Researcher: How does a small helical binder grip a site where greasy side chains lie among polar loops and exposed backbone? The target is a cyanobacterial Tol biopolymer transporter periplasmic protein.

Target sequence: MAGLSTAGCSGRSRRAPSGLLSAQQQQPSLSGDGSKLAVIADQRGRPTVQLRDLKSGQPLQLRHFSRHQPHSSPSLSWNGRYLAAVIQRGNRRLVLIEDRLTGRAHPLRLPAGRDPVTLSLAPDARELAVQTAEQGRWQVEVFNLSELLEADRAGGRRETTTMQDP

Starting 77-residue minibinder: MKSSKSDFLAEKKESAYNLFRALASKNSEEDEVENIEELTDEEFMKLAKKVIKKAAKKGLIDEEIAMLMILVIAALL

The two are predicted to dock like this:
């Protein structure tokens, strides 16, 4: 964590790369309330998820998405309490869901032979759709998360957490 | 009556609308948010680009954030 990225991307490489960001490479995901954005950024050659509060522009910390593992397909719940993504761990891919309110992580493993490719977290965090690949075929599985996660939807007390200590 | 994938897609567009509403409110352009769900995706994208770029030009949002907002809305439509 001590390595300060010198942000030396201003070294005039022909294009003015805003980083090396294309829409496809960034895989952006917006929280349902529009307040938070997750993107995939290149970190020393590894695609890693980064989370940002769009009101303040500030980066938000994630505890369970190690920058030493490639990440893809980030997906946020309504208030951005939950962030789900596909992570590569060794030669396996798995789905990880971070609960930013409690600090807990929920890994989901799929049966052998089924690799997660993309996912979509329902805004209320009750379901997770996972596109998997098995023998060259793509399928979508929907997981019920109601016994693992609390709901994250406007209408409960889930205001944006912009004022957490009033 | 569990309608599966279409519920996910509709909620993704809703987040793009919510981002636009928050931005329009920050710009004091609340009139721009009326009936945005009735716009086609192309019409909404053109409107969103206009408002985002105006906000960036006024210094209300950083230019990097403005470009990310445009990219995410395009991906959600």
């Amino acid at each position: 964590m001590a390595g300060l990225s010198t942000a030396g991307c201003s070294g005039r490489s022909r294009r003015a790369p805003s980083g090396l960001l294309s829409a496809q490479q960034q895989q952006p995901s917006l929280s349902g309330d529009g307040s938070k954005l997750a993107v995939i950024a290149d970190q020393r050659g590894r695609p890693t998820v980064q989370l940002r509060d769009l009101k303040s522009g500030q980066p938000l910390q994630l505890r369970h998405f190690s920058r030493h593992q490639p990440h893809s397909s980030p997906s946020l719940s309504w208030n951005g309490r939950y962030l789900a993504a596909v992570i590569q761990r060794g030669n396996r891919r798995l789905v990880l869901i971070e609960d930013r309110l409690t600090g807990r992580a929920h890994p989901l493993r799929l049966p052998a032979g089924r690799d997660p490719v993309t996912l979509s977290l329902a805004p209320d965090a009750r379901e997770l759709a996972v596109q998997t690949a098995e023998q060259g075929r793509w399928q979508v599985e929907v997981f019920n998360l109601s016994e693992l996660l609390e709901a994250d939807r406007a209408g409960g007390r889930r205001e944006t957490t912009t004022m957490q200590d009033p | 009556m569990k309608s599966s994938k279409s519920d996910f897609l509709a909620e993704k567009k809703e987040s793009a609308y919510n981002l636009f509403r928050a931005l329009a409110s920050k710009n004091s352009e609340e009139d721009e948010v009326e009936n945005i769900e009735e716009l086609t995706d192309e019409e909404f994208m053109k409107l969103a680009k206009k408002v985002i770029k105006k906000a960036a030009k006024k210094g209300l949002i950083d230019e990097e954030i403005a470009m990310l907002m445009i990219l995410v809305i395009a991906a959600l439509l």

Modeller: It has to cover the greasy patches while giving buried polar groups partners, here using its first and third helices. All structures and binding effects are computed estimates, not measurements.

Researcher: Binder Ser15 rests on target Leu30 and Gly32, and binder Leu71 on target Ala23. Does S15K/L71S damage binding?

Modeller: It doesn't; predicted binding is stable. Neither new residue keeps a steady contact, but the binder sits differently, which may compensate. The starting design remains the running best.

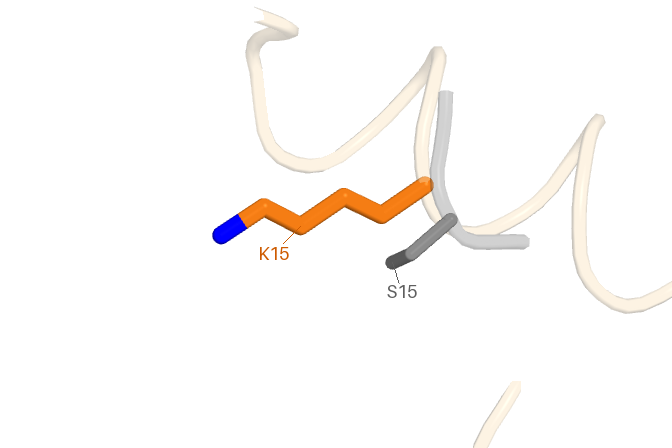
S15K, with no target residue near enough to draw; close-ups show old side chains in gray, new ones in orange and target residues in blue. Here and below, any dashes link polar atoms that lie close in one sampled model; only those that persist from model to model count as bonds in the text.

Researcher: Binder Lys12 hydrogen-bonds to target Ser120, while binder Ile65 grazes target Arg52 and Leu54. Does K12S/I65V help or harm?

Modeller: It harms predicted binding greatly, and no reliable pose emerges. Both side chains shorten, so either may fall short of its partners.

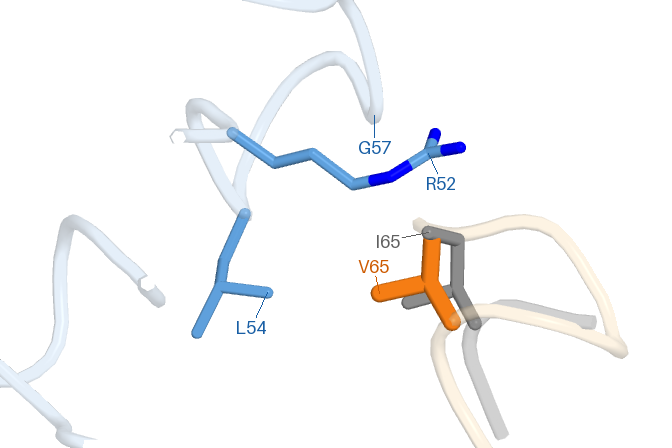
I65V with target Arg52, Leu54 and Gly57.

Researcher: Binder Glu14 brushes target Gly32 and Trp78; binder Leu19 lies against target Leu30 and Leu54. Would E14M/L19T strengthen binding?

Modeller: No, it is expected to weaken sharply, with no dependable placement. Small, polar threonine probably covers those leucines poorly, though Met14 may contribute.

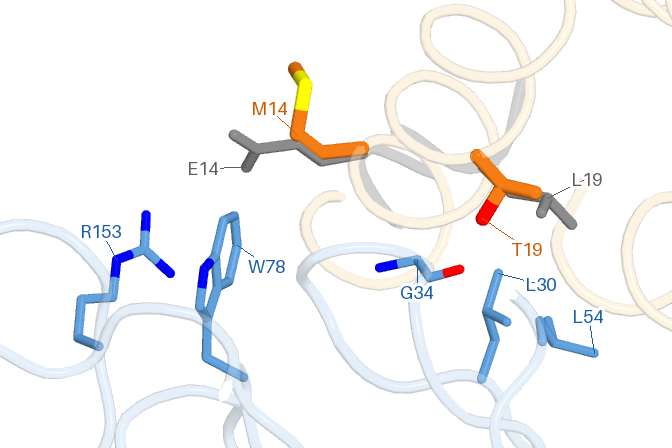
L19T and E14M on the earlier pose, with target Leu30, Leu54 and Trp78.

Researcher: S15K/A16G changes Ser15 again, plus binder Ala16, which just reaches target Leu30. Improvement or regression?

Modeller: A large predicted regression, without a trustworthy pose. Lys15 is tolerated alongside Ser71, so suspicion falls on helix-loosening glycine, though the mutants also differ at position 71.

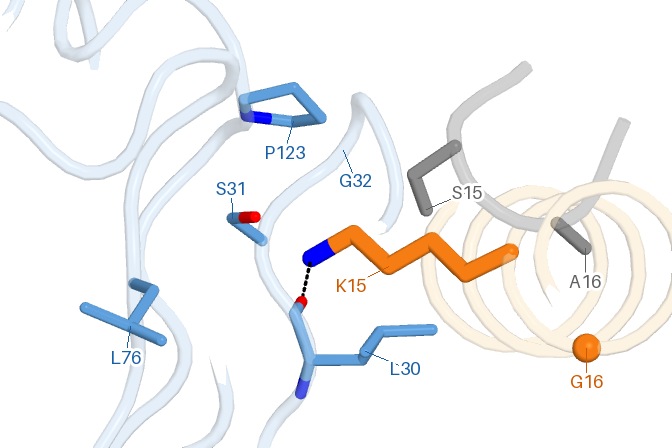
S15K and A16G near target Leu30, Gly32 and Leu76.

Researcher: Binder Ala22 has no steady contact, and Ile65 only skims target Arg52 and Leu54. Does A22L/I65L damage binding?

Modeller: It doesn't; modelled binding improves greatly, making this the running best. Both leucines pack on target Leu54, and Leu22 also on target Lys55, plausibly burying that patch better, though their shares are inseparable. The pose shifts: binder Lys26 hydrogen-bonds to the target's Lys55 backbone and binder Asp62 forms a salt bridge with target Arg52, while binder Phe8, Glu11 and Ser15 lose some packing.

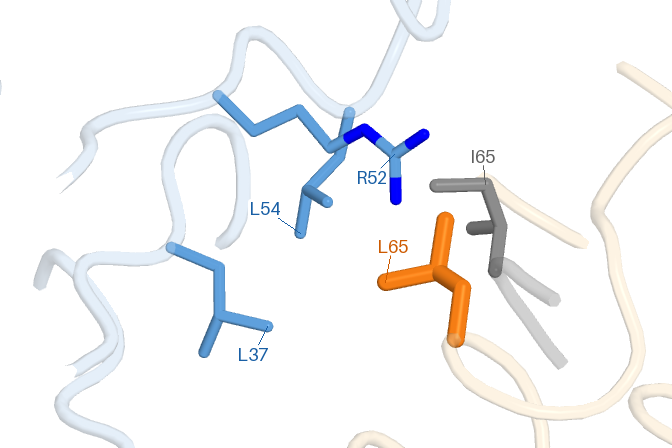
I65L with target Leu37, Arg52 and Leu54.

Researcher: In this pose, binder Ser4 and Phe8 have no steady partners. Does S4V/F8Y help or harm?

Modeller: Neither, really, by prediction. The replacements also stay clear of the target, which probably explains it. They aren't kept.

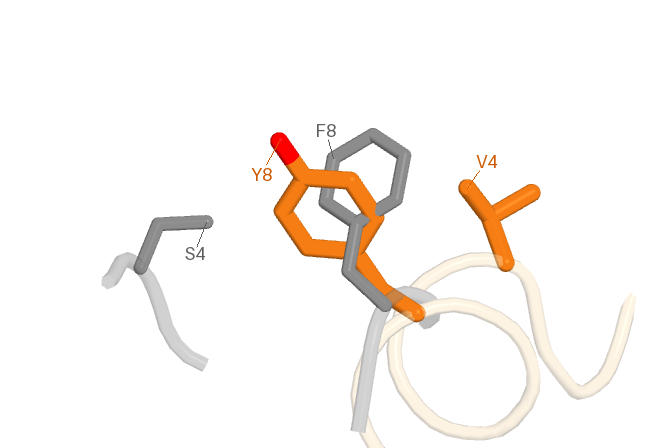
F8Y and S4V, with no target residue near enough to draw.

Researcher: Binder Lys2 has no stable contact, while Ser15 now hydrogen-bonds to the target's Gly32 backbone. Would K2I/S15L strengthen binding?

Modeller: No, predicted binding drops steeply and the pose becomes uncertain. Leucine cannot make that bond and may crowd the loop.

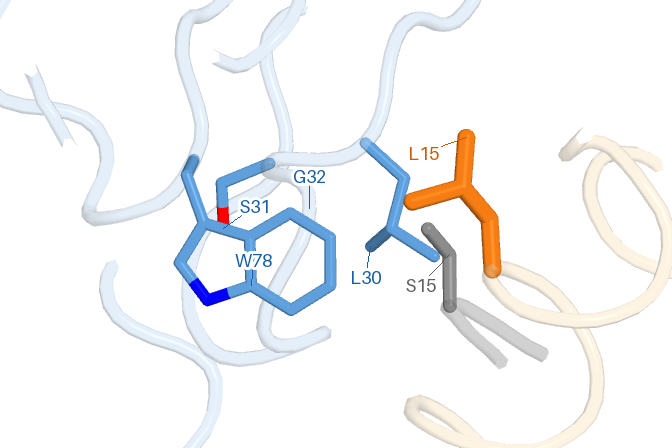
S15L with target Leu30, Ser31, Gly32 and Trp78.

Researcher: K2R/N18G changes Lys2 and binder Asn18, which hydrogen-bonds to the target's Gly32 backbone and packs on its Asp33. Improvement or regression?

Modeller: A large computed regression. Arg2 finds no partner, and Gly18 merely grazes target Asp33 and Gly34. Losing the amide's bond and loosening the helix are the likely costs.

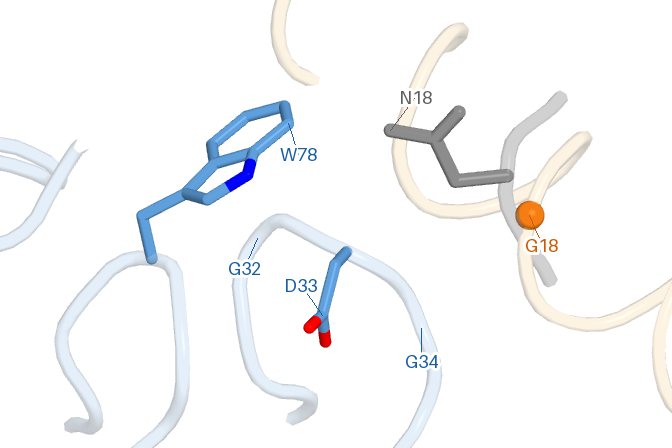
N18G with target Gly32, Asp33, Gly34 and Trp78.

Researcher: S15Q/M69A replaces Ser15, bonded to target Gly32, and binder Met69, which lies on target Leu54. Does it damage binding?

Modeller: It does; predicted binding suffers badly, with no credible pose. Glutamine may be too long for this arrangement, or alanine may leave Leu54 uncovered.

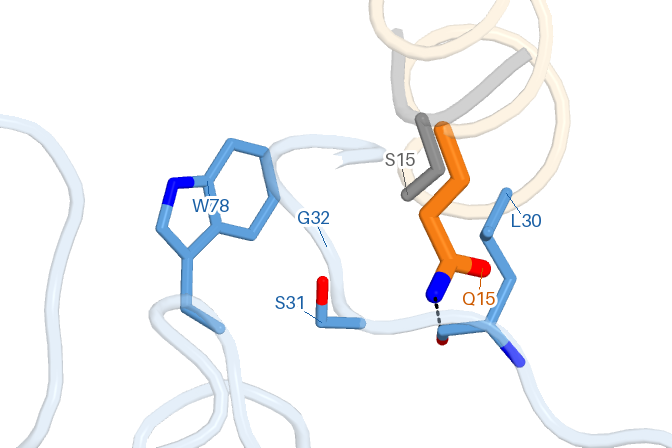
S15Q with target Leu30, Ser31, Gly32 and Trp78.

Researcher: Binder Met1 has no lasting contact, and Leu19 rests on target Leu30. Does M1K/L19A help or harm?

Modeller: It harms predicted binding. Lys1 stays free, Ala19 touches target Leu30 and Gly34, and binder Leu22 gains target Ser35. Even so, a methyl group presumably buries less surface than leucine.

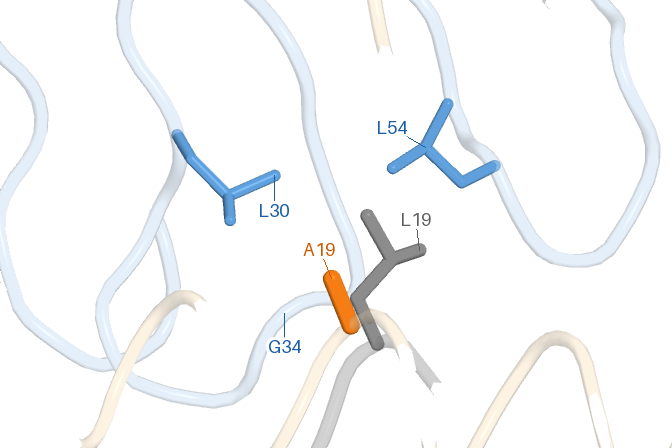
L19A with target Leu30, Gly34 and Leu54.

Researcher: Binder Asp7 has no steady partner, and Ser15 still bonds to target Gly32. Would D7V/S15A strengthen binding?

Modeller: Yes, it is predicted to, and this becomes the running best. Val7 packs on target Ala129, and Ala15 on target Leu30 and Gly32. As the pose shifts, binder Ser4 hydrogen-bonds to the target's Thr118 and Leu119 backbone, while Asp62 loses its salt bridge. Trading a charge for a nonpolar group may let the first helix settle on the strands, but neither mutation is tested alone.

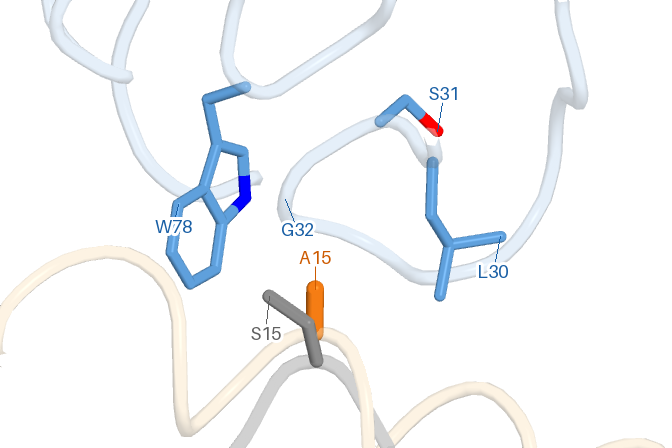
S15A with target Leu30, Ser31, Gly32 and Trp78.

Researcher: Leu19 still meets target Leu30, and binder Glu64 hydrogen-bonds to target Ser18 and Gln26. Is L19I/E64F an improvement or a regression?

Modeller: A severe predicted regression, leaving the placement unresolved. Phenylalanine cannot replace those bonds, and isoleucine's branching may fit poorly.

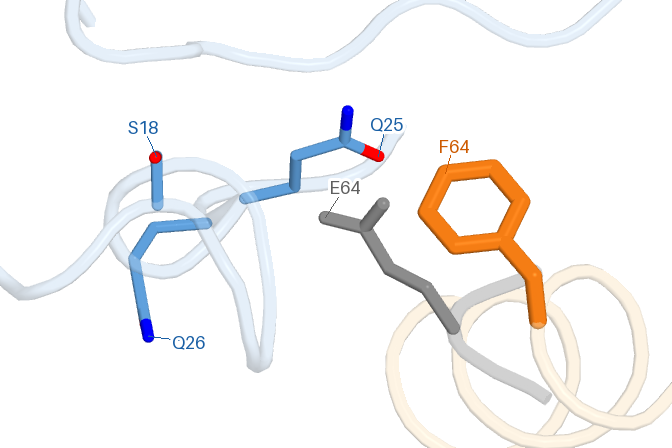
E64F with target Ser18, Gln25 and Gln26.

Researcher: Binder Phe8 now lies across target Ser120 to Ala122 and Glu127 to Ala129; binder Leu76 brushes target Leu30. Does F8M/L76M damage binding?

Modeller: It does; modelled binding suffers heavily. Met8 keeps only target Ser120 and Ala129, and although Met76 packs on target Ser29 and Leu30, the pose shifts and Ser4 loses its bonds. The flat ring probably seats this end of the helix.

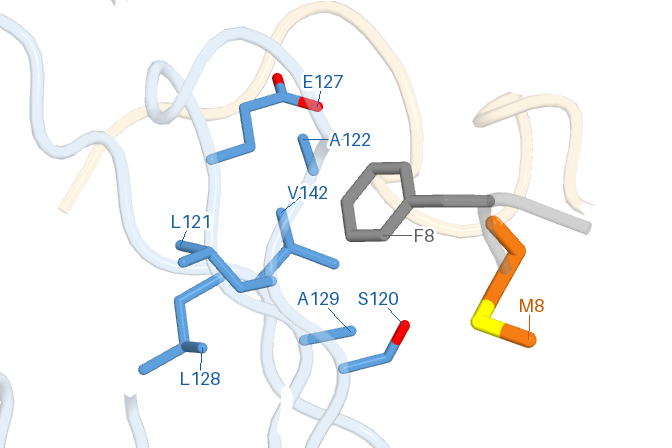
F8M with target Ser120, Leu121, Ala122 and Ala129.

Researcher: Binder Glu11 packs on target Pro123, and Glu64 bonds to target Ser18 and Gln26. Does E11I/E64L help or harm?

Modeller: It harms predicted binding greatly. Ile11 keeps Pro123, but Leu64 hardly reaches Gln26, and Ser4 again lets go. That polar patch seems to need a hydrogen-bonding partner, though Ile11 may share the blame.

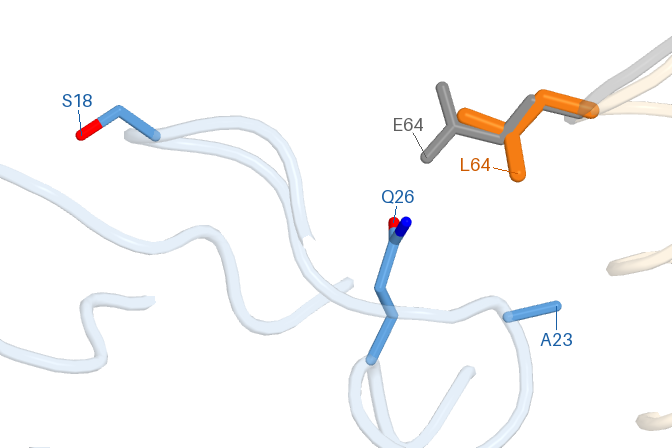
E64L with target Ser18, Ala23 and Gln26.

Researcher: Binder Ala15 sits on target Leu30 and Gly32, and binder Leu65 on target Leu54. Would A15P/L65A strengthen binding?

Modeller: No, it is expected to weaken considerably. Pro15 keeps those contacts but may distort the helix, while Ala65 loses Leu54. The shifted pose brings binder Val72 onto target Leu37 and Leu76 onto target Leu30, but breaks Ser4's bonds.

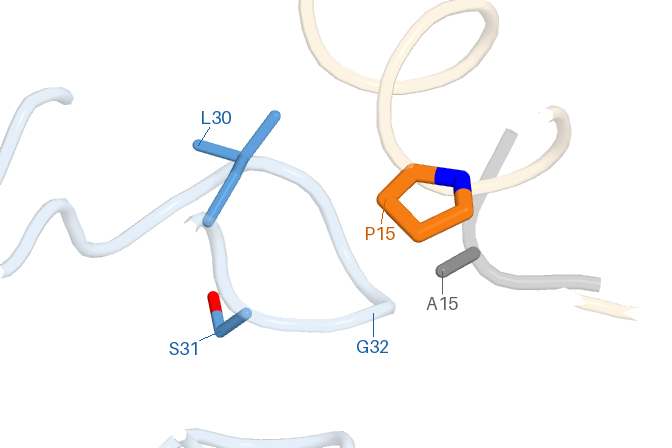
A15P with target Leu30, Ser31 and Gly32.

Researcher: Which design is best overall?

Modeller: The one carrying D7V/S15A/A22L/I65L, with a confidently modelled interface and far better predicted binding than the start: MKSSKSVFLAEKKEAAYNLFRLLASKNSEEDEVENIEELTDEEFMKLAKKVIKKAAKKGLIDEELAMLMILVIAALL

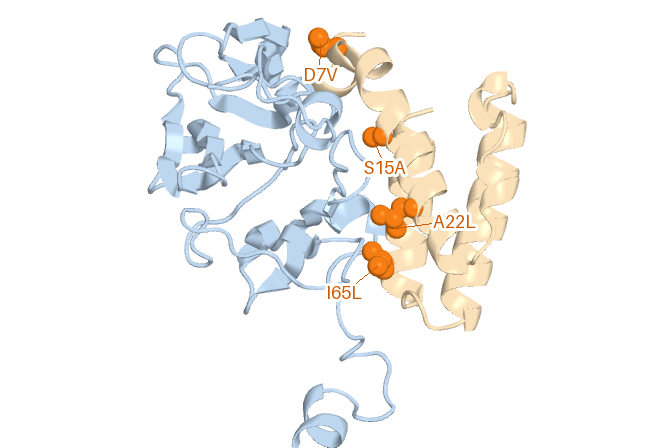
The final complex, with the target pale blue, the binder pale orange and side chains changed from the start as orange spheres.

Researcher: What does this target want from a binder?

Modeller: The predictions favor nonpolar cover: binder Leu22, Leu65 and Met69 around target Leu54, Leu19 and little Ala15 on target Leu30, and Val7 and aromatic Phe8 on the strands at target Ala129. Binder Leu68, Leu71 and Val72 surround target Pro28.

They also favor polar partners: binder Ser4 for target Thr118, Lys12 for target Ser75 and Ser120, Asn18 and Lys26 for exposed target backbone, and Glu64 for target Ser18 and Gln26.

They mostly disfavor bulk at binder position 15, glycine or proline within the first helix, replacing Leu19, shrinking positions 65 or 69, and greasy residues at 64. Since every mutant pairs mutations, these preferences remain inferences.